The starting design was a 64-residue, three-helix minibinder that lay with its second helix across a largely helical face of its target, a DUF2019 domain-containing protein.

Target sequence: MNPRIKEIWMESLKKIETAYRKFEEAAIKHAEATETGNYTQANKSYQVIAKSARYLKETNSIKQLSKLLDSESVGVRIWAATYLLPIFERNAMQILQSIASGNNIHSLTAKMTIDEWEKGTLIL

Starting binder: EEEEEEEEAAANGRRLSWRRILMLSAIIYKALREESGGKNTPESEAKEAKEVEKIIEELKKAFQ

A model of the two together, with the target as the first chain:
Amino acid sequence: MNPRIKEIWMESLKKIETAYRKFEEAAIKHAEATETGNYTQANKSYQVIAKSARYLKETNSIKQLSKLLDSESVGVRIWAATYLLPIFERNAMQILQSIASGNNIHSLTAKMTIDEWEKGTLIL
Amino acid sequence: EEEEEEEEAAANGRRLSWRRILMLSAIIYKALREESGGKNTPESEAKEAKEVEKIIEELKKAFQ
Repeated sequence: MNPRIKEIWMESLKKIETAYRKFEEAAIKHAEATETGNYTQANKSYQVIAKSARYLKETNSIKQLSKLLDSESVGVRIWAATYLLPIFERNAMQILQSIASGNNIHSLTAKMTIDEWEKGTLIL
Repeated sequence: EEEEEEEEAAANGRRLSWRRILMLSAIIYKALREESGGKNTPESEAKEAKEVEKIIEELKKAFQ
């Protein structure tokens, strides 16, 4: 393999891994901010989530979020499932419905996301 | 600077966007948490989340 081509390919993989880690970190922070009502931090975290997901979509890497569907973090499970709805609908919906069956603020987030998806108005 | 809100407003001028709903939920939840004095029991969390849901549903009706 040409050394220059190998270097370009490795840099691309690093950027994808960075976006994946930023997505995960921001999803954790979003859940923490939501639990304390810190809407300014929740909004900032949302922006990082959306940007990271956009990059993963553009690089055909959004399916890597599947590894996050069993995360210990409810925030990570919600956000990963949300962005996986278009390509892994059954698995993503099972995660969201499980969270929605609870009675906390994250359950409401999942319910609202499911509702928007079913109505065809979820803009990702 | 105008962020993703501009995009959503253009797409959903007659209704609350999903992103707006999420942000309003956090704002309302903070207010309810402050009224409870920071008590964080499963019962208070369930009551607060249900009240947020009720308020959001009323707001969605207003934006039909």

On binder helix 2, Trp18 nestled among target Trp79, Thr82, Glu116, Leu122 and Leu124 and hydrogen-bonded to target Thr113, while Ala26, Ile27 and Lys30 gathered around target Tyr39. Helix 3 ran past target Asn103, Asn104, Ile105 and Leu108. Salt bridges joined binder Arg15 and Lys60 to target Glu116 and Asp115, respectively. All structures and verdicts here came from computation, not from binding measurements. Each candidate carried swaps in the best binder so far, the incumbent, and only helpful sets were kept.

The first candidate changed Ile21 to Leu, Ser25 to Ala, Arg33 to Ile and Asn40 to Thr, and was predicted to be harmless. Leu21 only grazed target Met112, where isoleucine had packed, and Ile33 brushed target Glu35, Thr36 and Gly37. Positions 25 and 40 contributed little either way. Binder Arg15 lost its salt bridge without an evident net cost.

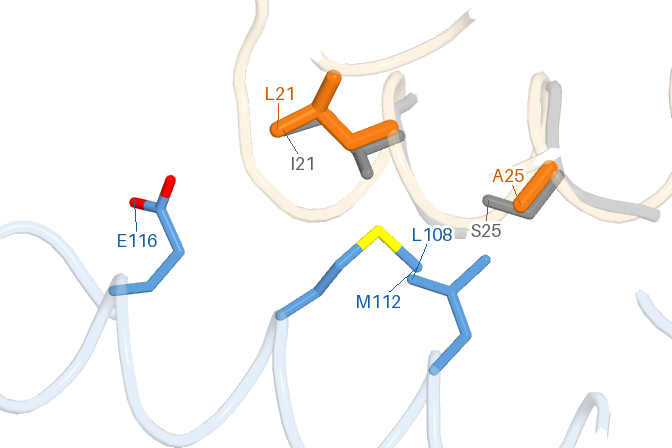
Ile21 to Leu and Ser25 to Ala near target Leu108, Met112 and Glu116, with old side chains gray, new ones orange and target residues blue. Dashes in these pictures mark polar contacts in a single prediction; a bond that most other predictions lack is treated as absent in the text.

Swapping Ala9 to Asp and Ala26 to Thr was predicted to be helpful, giving a new incumbent. Position 9, on helix 1, stayed clear of the target. Thr26 kept alanine's contact with target Tyr39 and also reached Gly37, so a slightly larger side chain may have fitted that target loop better.

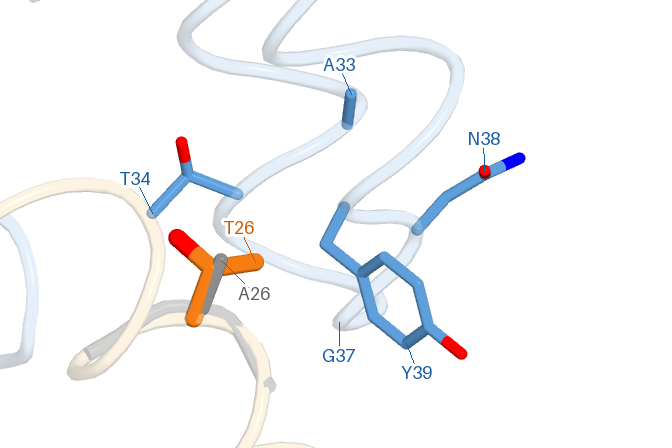
Ala26 to Thr beside target Gly37, Asn38 and Tyr39.

Arg15 to Ser with Lys50 to Ser was predicted to be harmful. From its loop, Arg15 had paired with target Glu116 and rested on Thr121; the short, neutral serine did neither. Position 50 had no lasting contact, making the arginine the likelier loss.

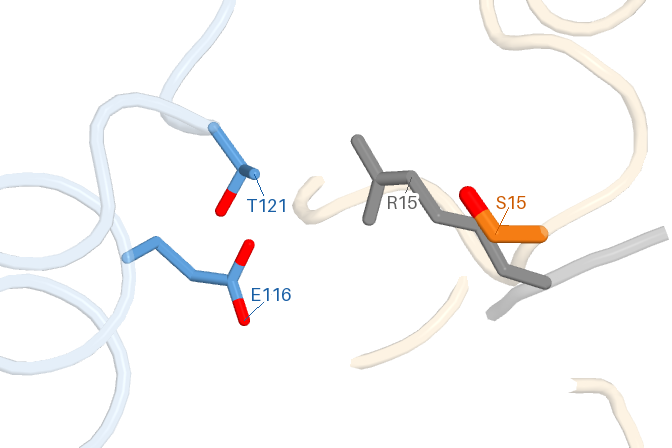
Arg15 to Ser with target Glu116 and Thr121.

A candidate combining Glu4 to Gln and Ala46 to Tyr was predicted to be harmful. On helix 1, Glu4's salt bridge to target Arg54 became a hydrogen bond. On helix 3, the bulky tyrosine found only target Asn103, as alanine had. Either swap could have been responsible.

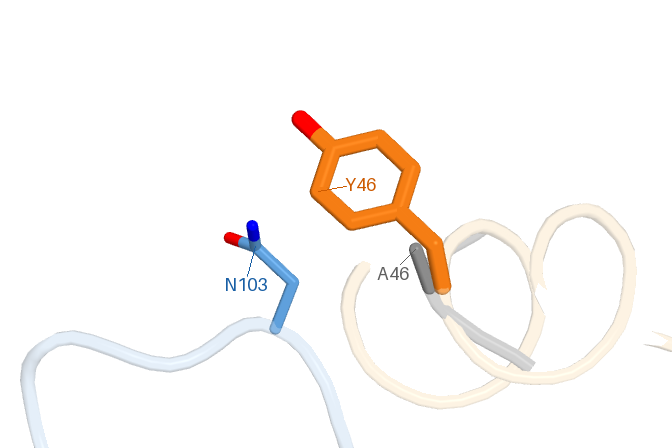
Ala46 to Tyr next to target Asn103.

Together, Arg33 to Gln and Glu53 to Lys were predicted to be very harmful. Gln33 gained a hydrogen bond to the backbone of target Glu35. Position 53, on helix 3, still lay against target Leu108 but lost its salt bridge to Lys111. Placing a positive charge near that lysine probably outweighed the new bond.

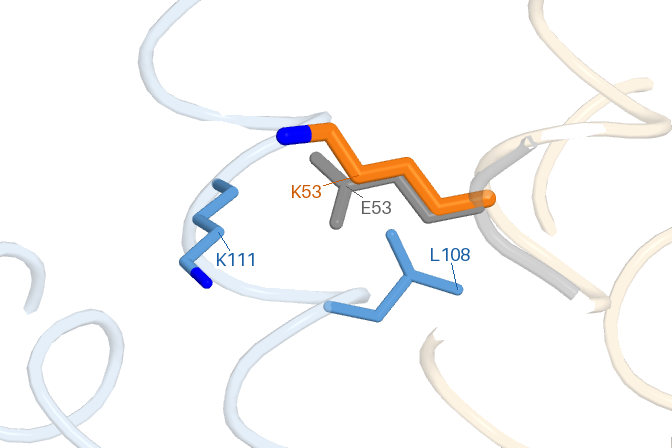
Glu53 to Lys with target Leu108 and Lys111.

Changing Arg15 to Ser, Trp18 to Arg, Glu45 to Arg and Ala46 to Met was predicted to be very harmful. Arg18 took over the bridge to target Glu116 from position 15, but lacked tryptophan's packing with target Thr82 and Leu124. A flexible, charged chain presumably suited this largely nonpolar pocket poorly. Positions 45 and 46 remained beside target Asn103.

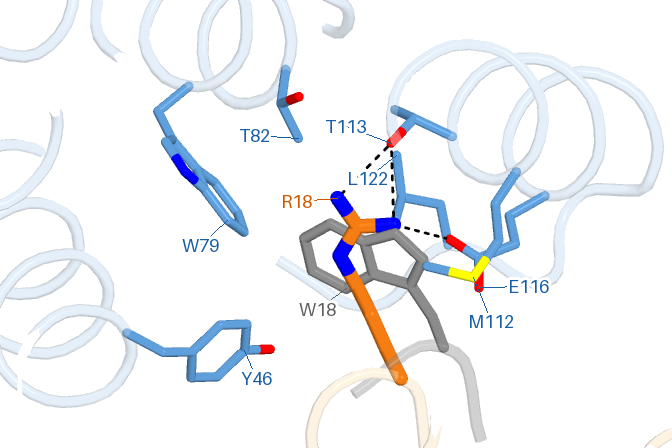
Trp18 to Arg among target Trp79, Thr82, Thr113, Glu116 and Leu122.

The helix 3 swaps Val52 to Phe and Ile56 to Ser were predicted to be severely harmful, and the binder could not be placed reliably. Val52 had rested on target Leu108, and Ile56 had skimmed Met112. Crowding by the ring or weakened helix packing from serine was plausible, but neither could be confirmed.

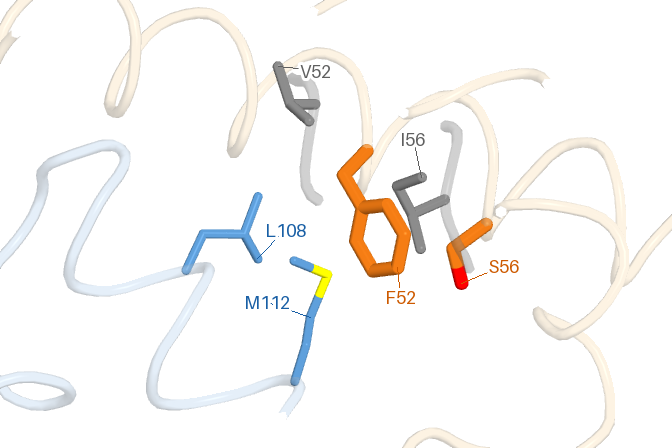
Val52 to Phe and Ile56 to Ser, overlaid on the incumbent's pose, near target Leu108 and Met112.

The combination of Glu5 to Lys, Tyr29 to Phe, Lys50 to Glu and Glu53 to Gln was predicted to be very harmful. Phe29 preserved the ring's contacts with target Glu35 and Ile105, and positions 5 and 50 had little contact to lose. Neutral Gln53 gave up the bridge to target Lys111, again suggesting that this charge pair mattered.

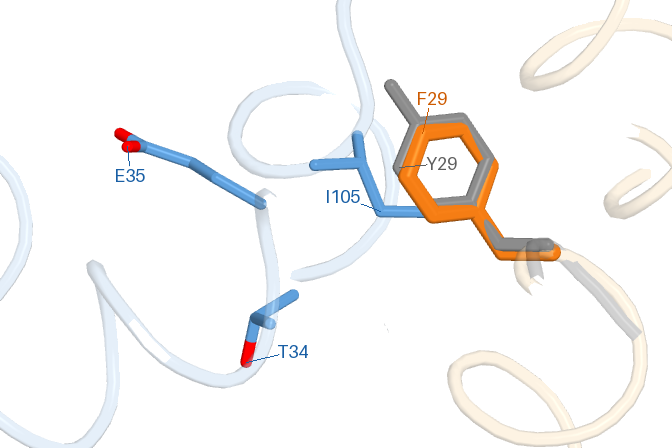
Tyr29 to Phe beside target Thr34, Glu35 and Ile105.

Trp18 to Pro with Met23 to Val was predicted to be severely harmful, leaving no trustworthy complex. The swaps removed the ring from the pocket at target Trp79 and shortened the side chain that had met target Asn43. Proline also lacks tryptophan's hydrogen-bond donor and may have distorted helix 2.

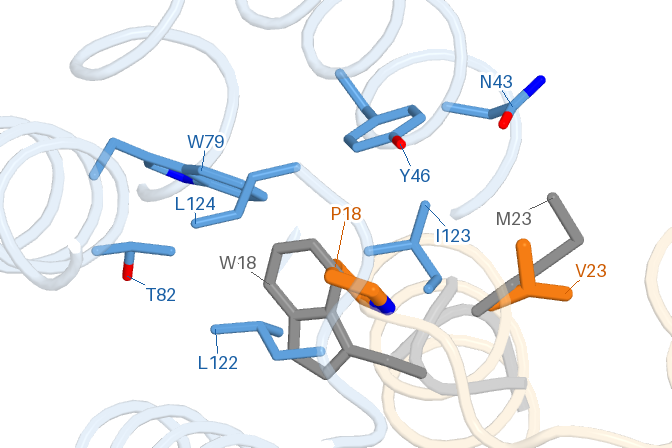
Trp18 to Pro and Met23 to Val, overlaid on the incumbent's pose, near target Asn43, Trp79 and Leu122.

Swapping Glu4 to Gln, Glu5 to Leu, Ile21 to Thr and Thr26 to Leu was predicted to be harmless. Gln4 traded target Arg54 for Tyr46, Leu5 brushed target Asn43, and Thr21 still met target Met112. Leu26 held target Tyr39 while exchanging Gly37 for Thr34 and Ile105. Gains and losses apparently balanced, and the incumbent stayed.

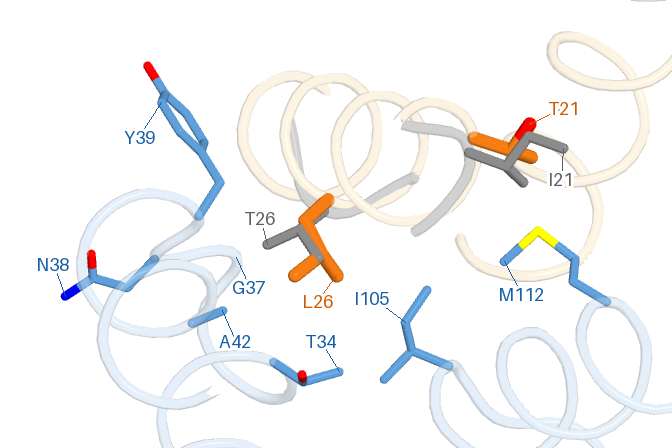
Thr26 to Leu and Ile21 to Thr with target Thr34, Tyr39, Ile105 and Met112.

Tyr29 to Arg and Glu53 to Asp were jointly predicted to be very harmful, with no dependable binding pose. Arginine removed the ring that had covered target Glu35 and Ile105. Aspartate kept the charge but may have been too short to reach target Lys111. The two effects could not be separated.

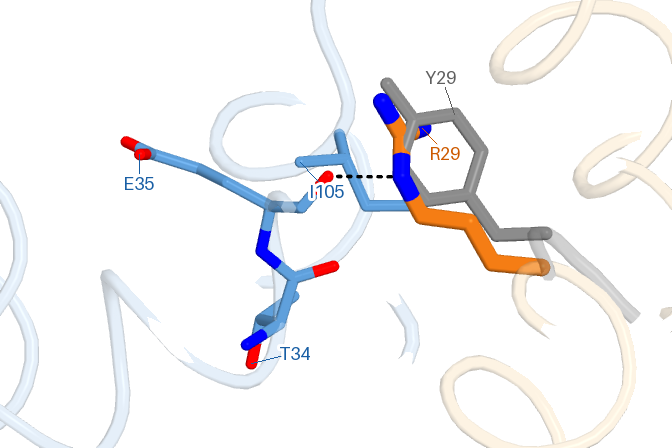
Tyr29 to Arg near target Thr34, Glu35 and Ile105.

The pair Ile21 to Leu and Arg33 to Ile was predicted to be helpful and was carried forward. Leu21 loosened contact with target Met112. Ile33 settled against target Thr36, where arginine had merely skimmed Glu35, perhaps favoring threonine's methyl group. Both swaps had appeared in the first candidate without benefit, so their value seemed to depend on the surrounding sequence.

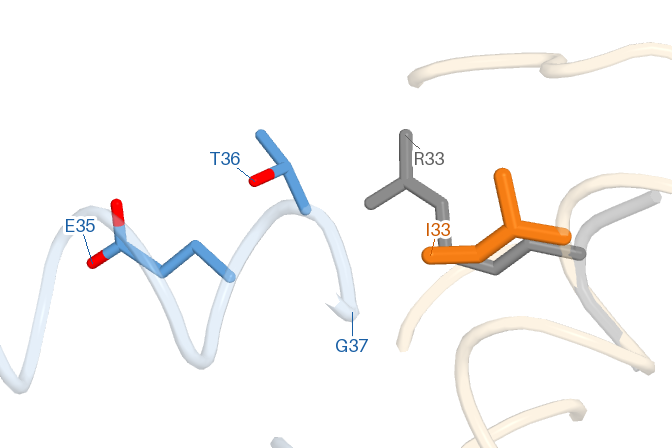
Arg33 to Ile beside target Glu35, Thr36 and Gly37.

Reverting Leu21 to Ile while changing Lys60 to Arg was predicted to be harmful. Ile21 regained packing with target Met112, and Arg60, on helix 3, bridged both target Asp115 and Glu116 while remaining near the like-charged Lys119. These apparent gains did not explain the result.

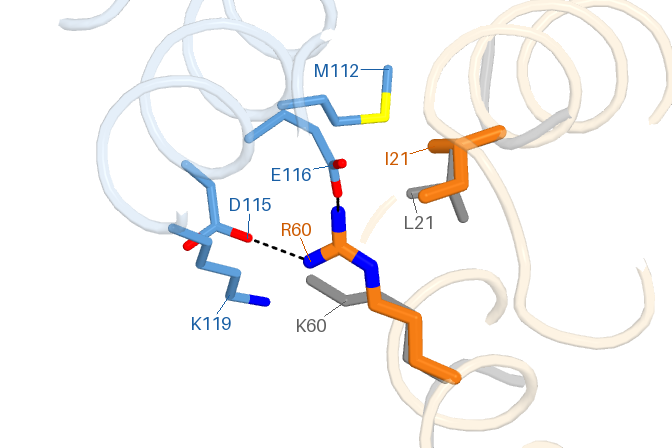
Lys60 to Arg and Leu21 to Ile with target Met112, Asp115, Glu116 and Lys119.

Ser25 to Ala with Glu45 to Asn was predicted to be harmless and was not kept. Like serine, Ala25 scarcely reached target Leu108 and Met112 from helix 2, and position 45 stayed at the fringe by target Asn103.

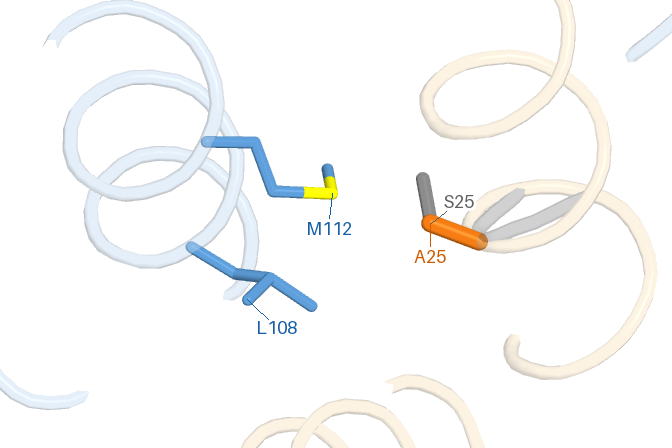
Ser25 to Ala near target Leu108 and Met112.

A candidate carrying Ser25 to Glu, Glu45 to Asn, Glu48 to Asn and Val52 to Ala was predicted to be helpful and became the incumbent. Glu25 stretched along target Ile105, Leu108 and Met112 and hydrogen-bonded to the side chain and backbone of target Thr109. Ala52 drew back from target Ile105 and Leu108, possibly making room, while the asparagines made little or no contact. Glu25 was the likeliest contributor, although it was never tested alone.

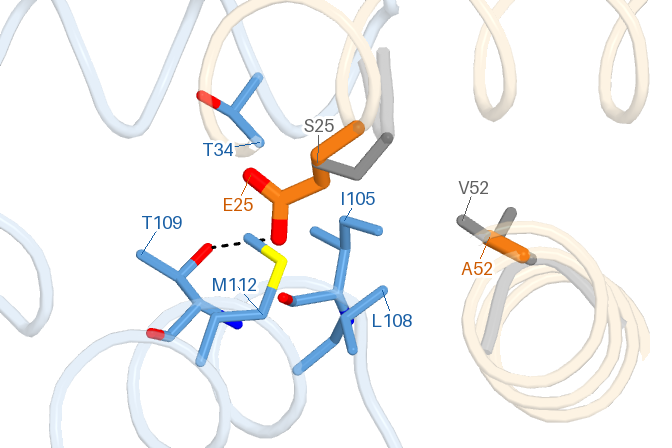
Ser25 to Glu and Val52 to Ala with target Ile105, Leu108, Thr109 and Met112.

Changing Arg19 to Lys, Leu22 to Ala, Lys30 to Thr and Ala49 to Gly was predicted to be very harmful, and the binder's placement became uncertain. The original residues had touched target Tyr46, Trp79, Tyr39 and Asn104, respectively. Shortening them all probably thinned the packing, and glycine may have destabilized helix 3.

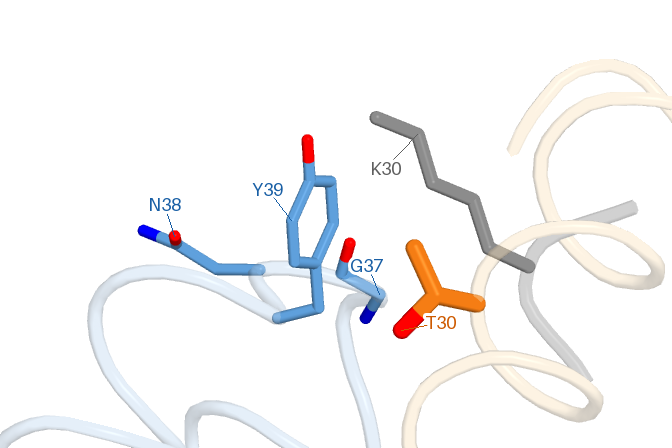
Lys30 to Thr beside target Gly37, Asn38 and Tyr39.

Taken together, Arg15 to Ser, Trp18 to Phe, Met23 to His and Ala49 to Ile were predicted to be very harmful. Phe18 occupied the pocket but lost target Thr82 and the hydrogen bond to Thr113, and Ser15 again gave up target Glu116. New contacts from His23 to target Tyr39 and from Ile49 to target Ile105 evidently did not compensate.

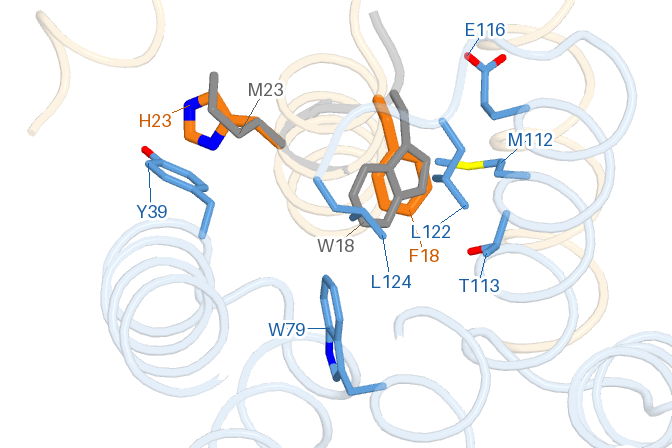
Trp18 to Phe and Met23 to His with target Tyr39, Trp79, Thr113 and Leu122.

The best design overall carried Ala9 to Asp, Ile21 to Leu, Ser25 to Glu, Ala26 to Thr, Arg33 to Ile, Glu45 to Asn, Glu48 to Asn and Val52 to Ala. Its interface was confidently modelled and predicted to be far better than the starting one.

Final binder: EEEEEEEEDAANGRRLSWRRLLMLETIIYKALIEESGGKNTPESNAKNAKEAEKIIEELKKAFQ

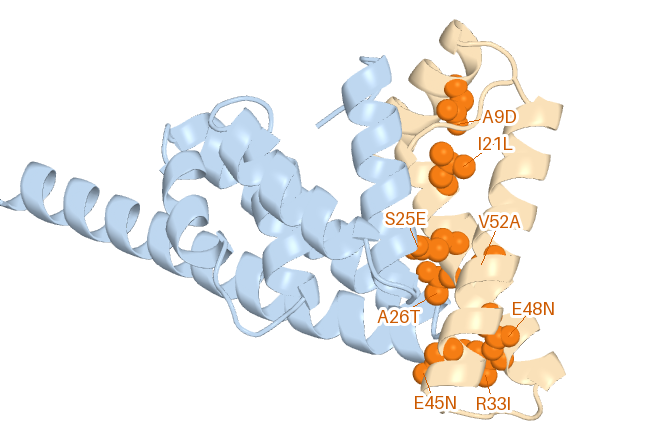
The final complex, with the target pale blue, the binder pale orange and side chains that differ from the start as orange spheres.

The predictions favored a binder anchored by tryptophan at position 18, offering both a broad ring to the pocket at target Trp79 and a hydrogen bond to target Thr113. They favored long, complementary charges around it: Arg15 for target Glu116, Glu53 for target Lys111 and, less certainly, Lys60 for target Asp115. Along helix 2, the preferred design had Leu22 against target Trp79, Glu25 reaching target Thr109, Thr26 beside target Tyr39, an aromatic residue 29 over target Ile105 and a nonpolar residue 33 against target Thr36. Because swaps always came in groups, these assignments remained inferences. The predictions disfavored candidates that replaced binder Trp18, removed the charge at 15 or 53, combined a bulky residue 52 with a polar residue 56, or trimmed several packing side chains at once.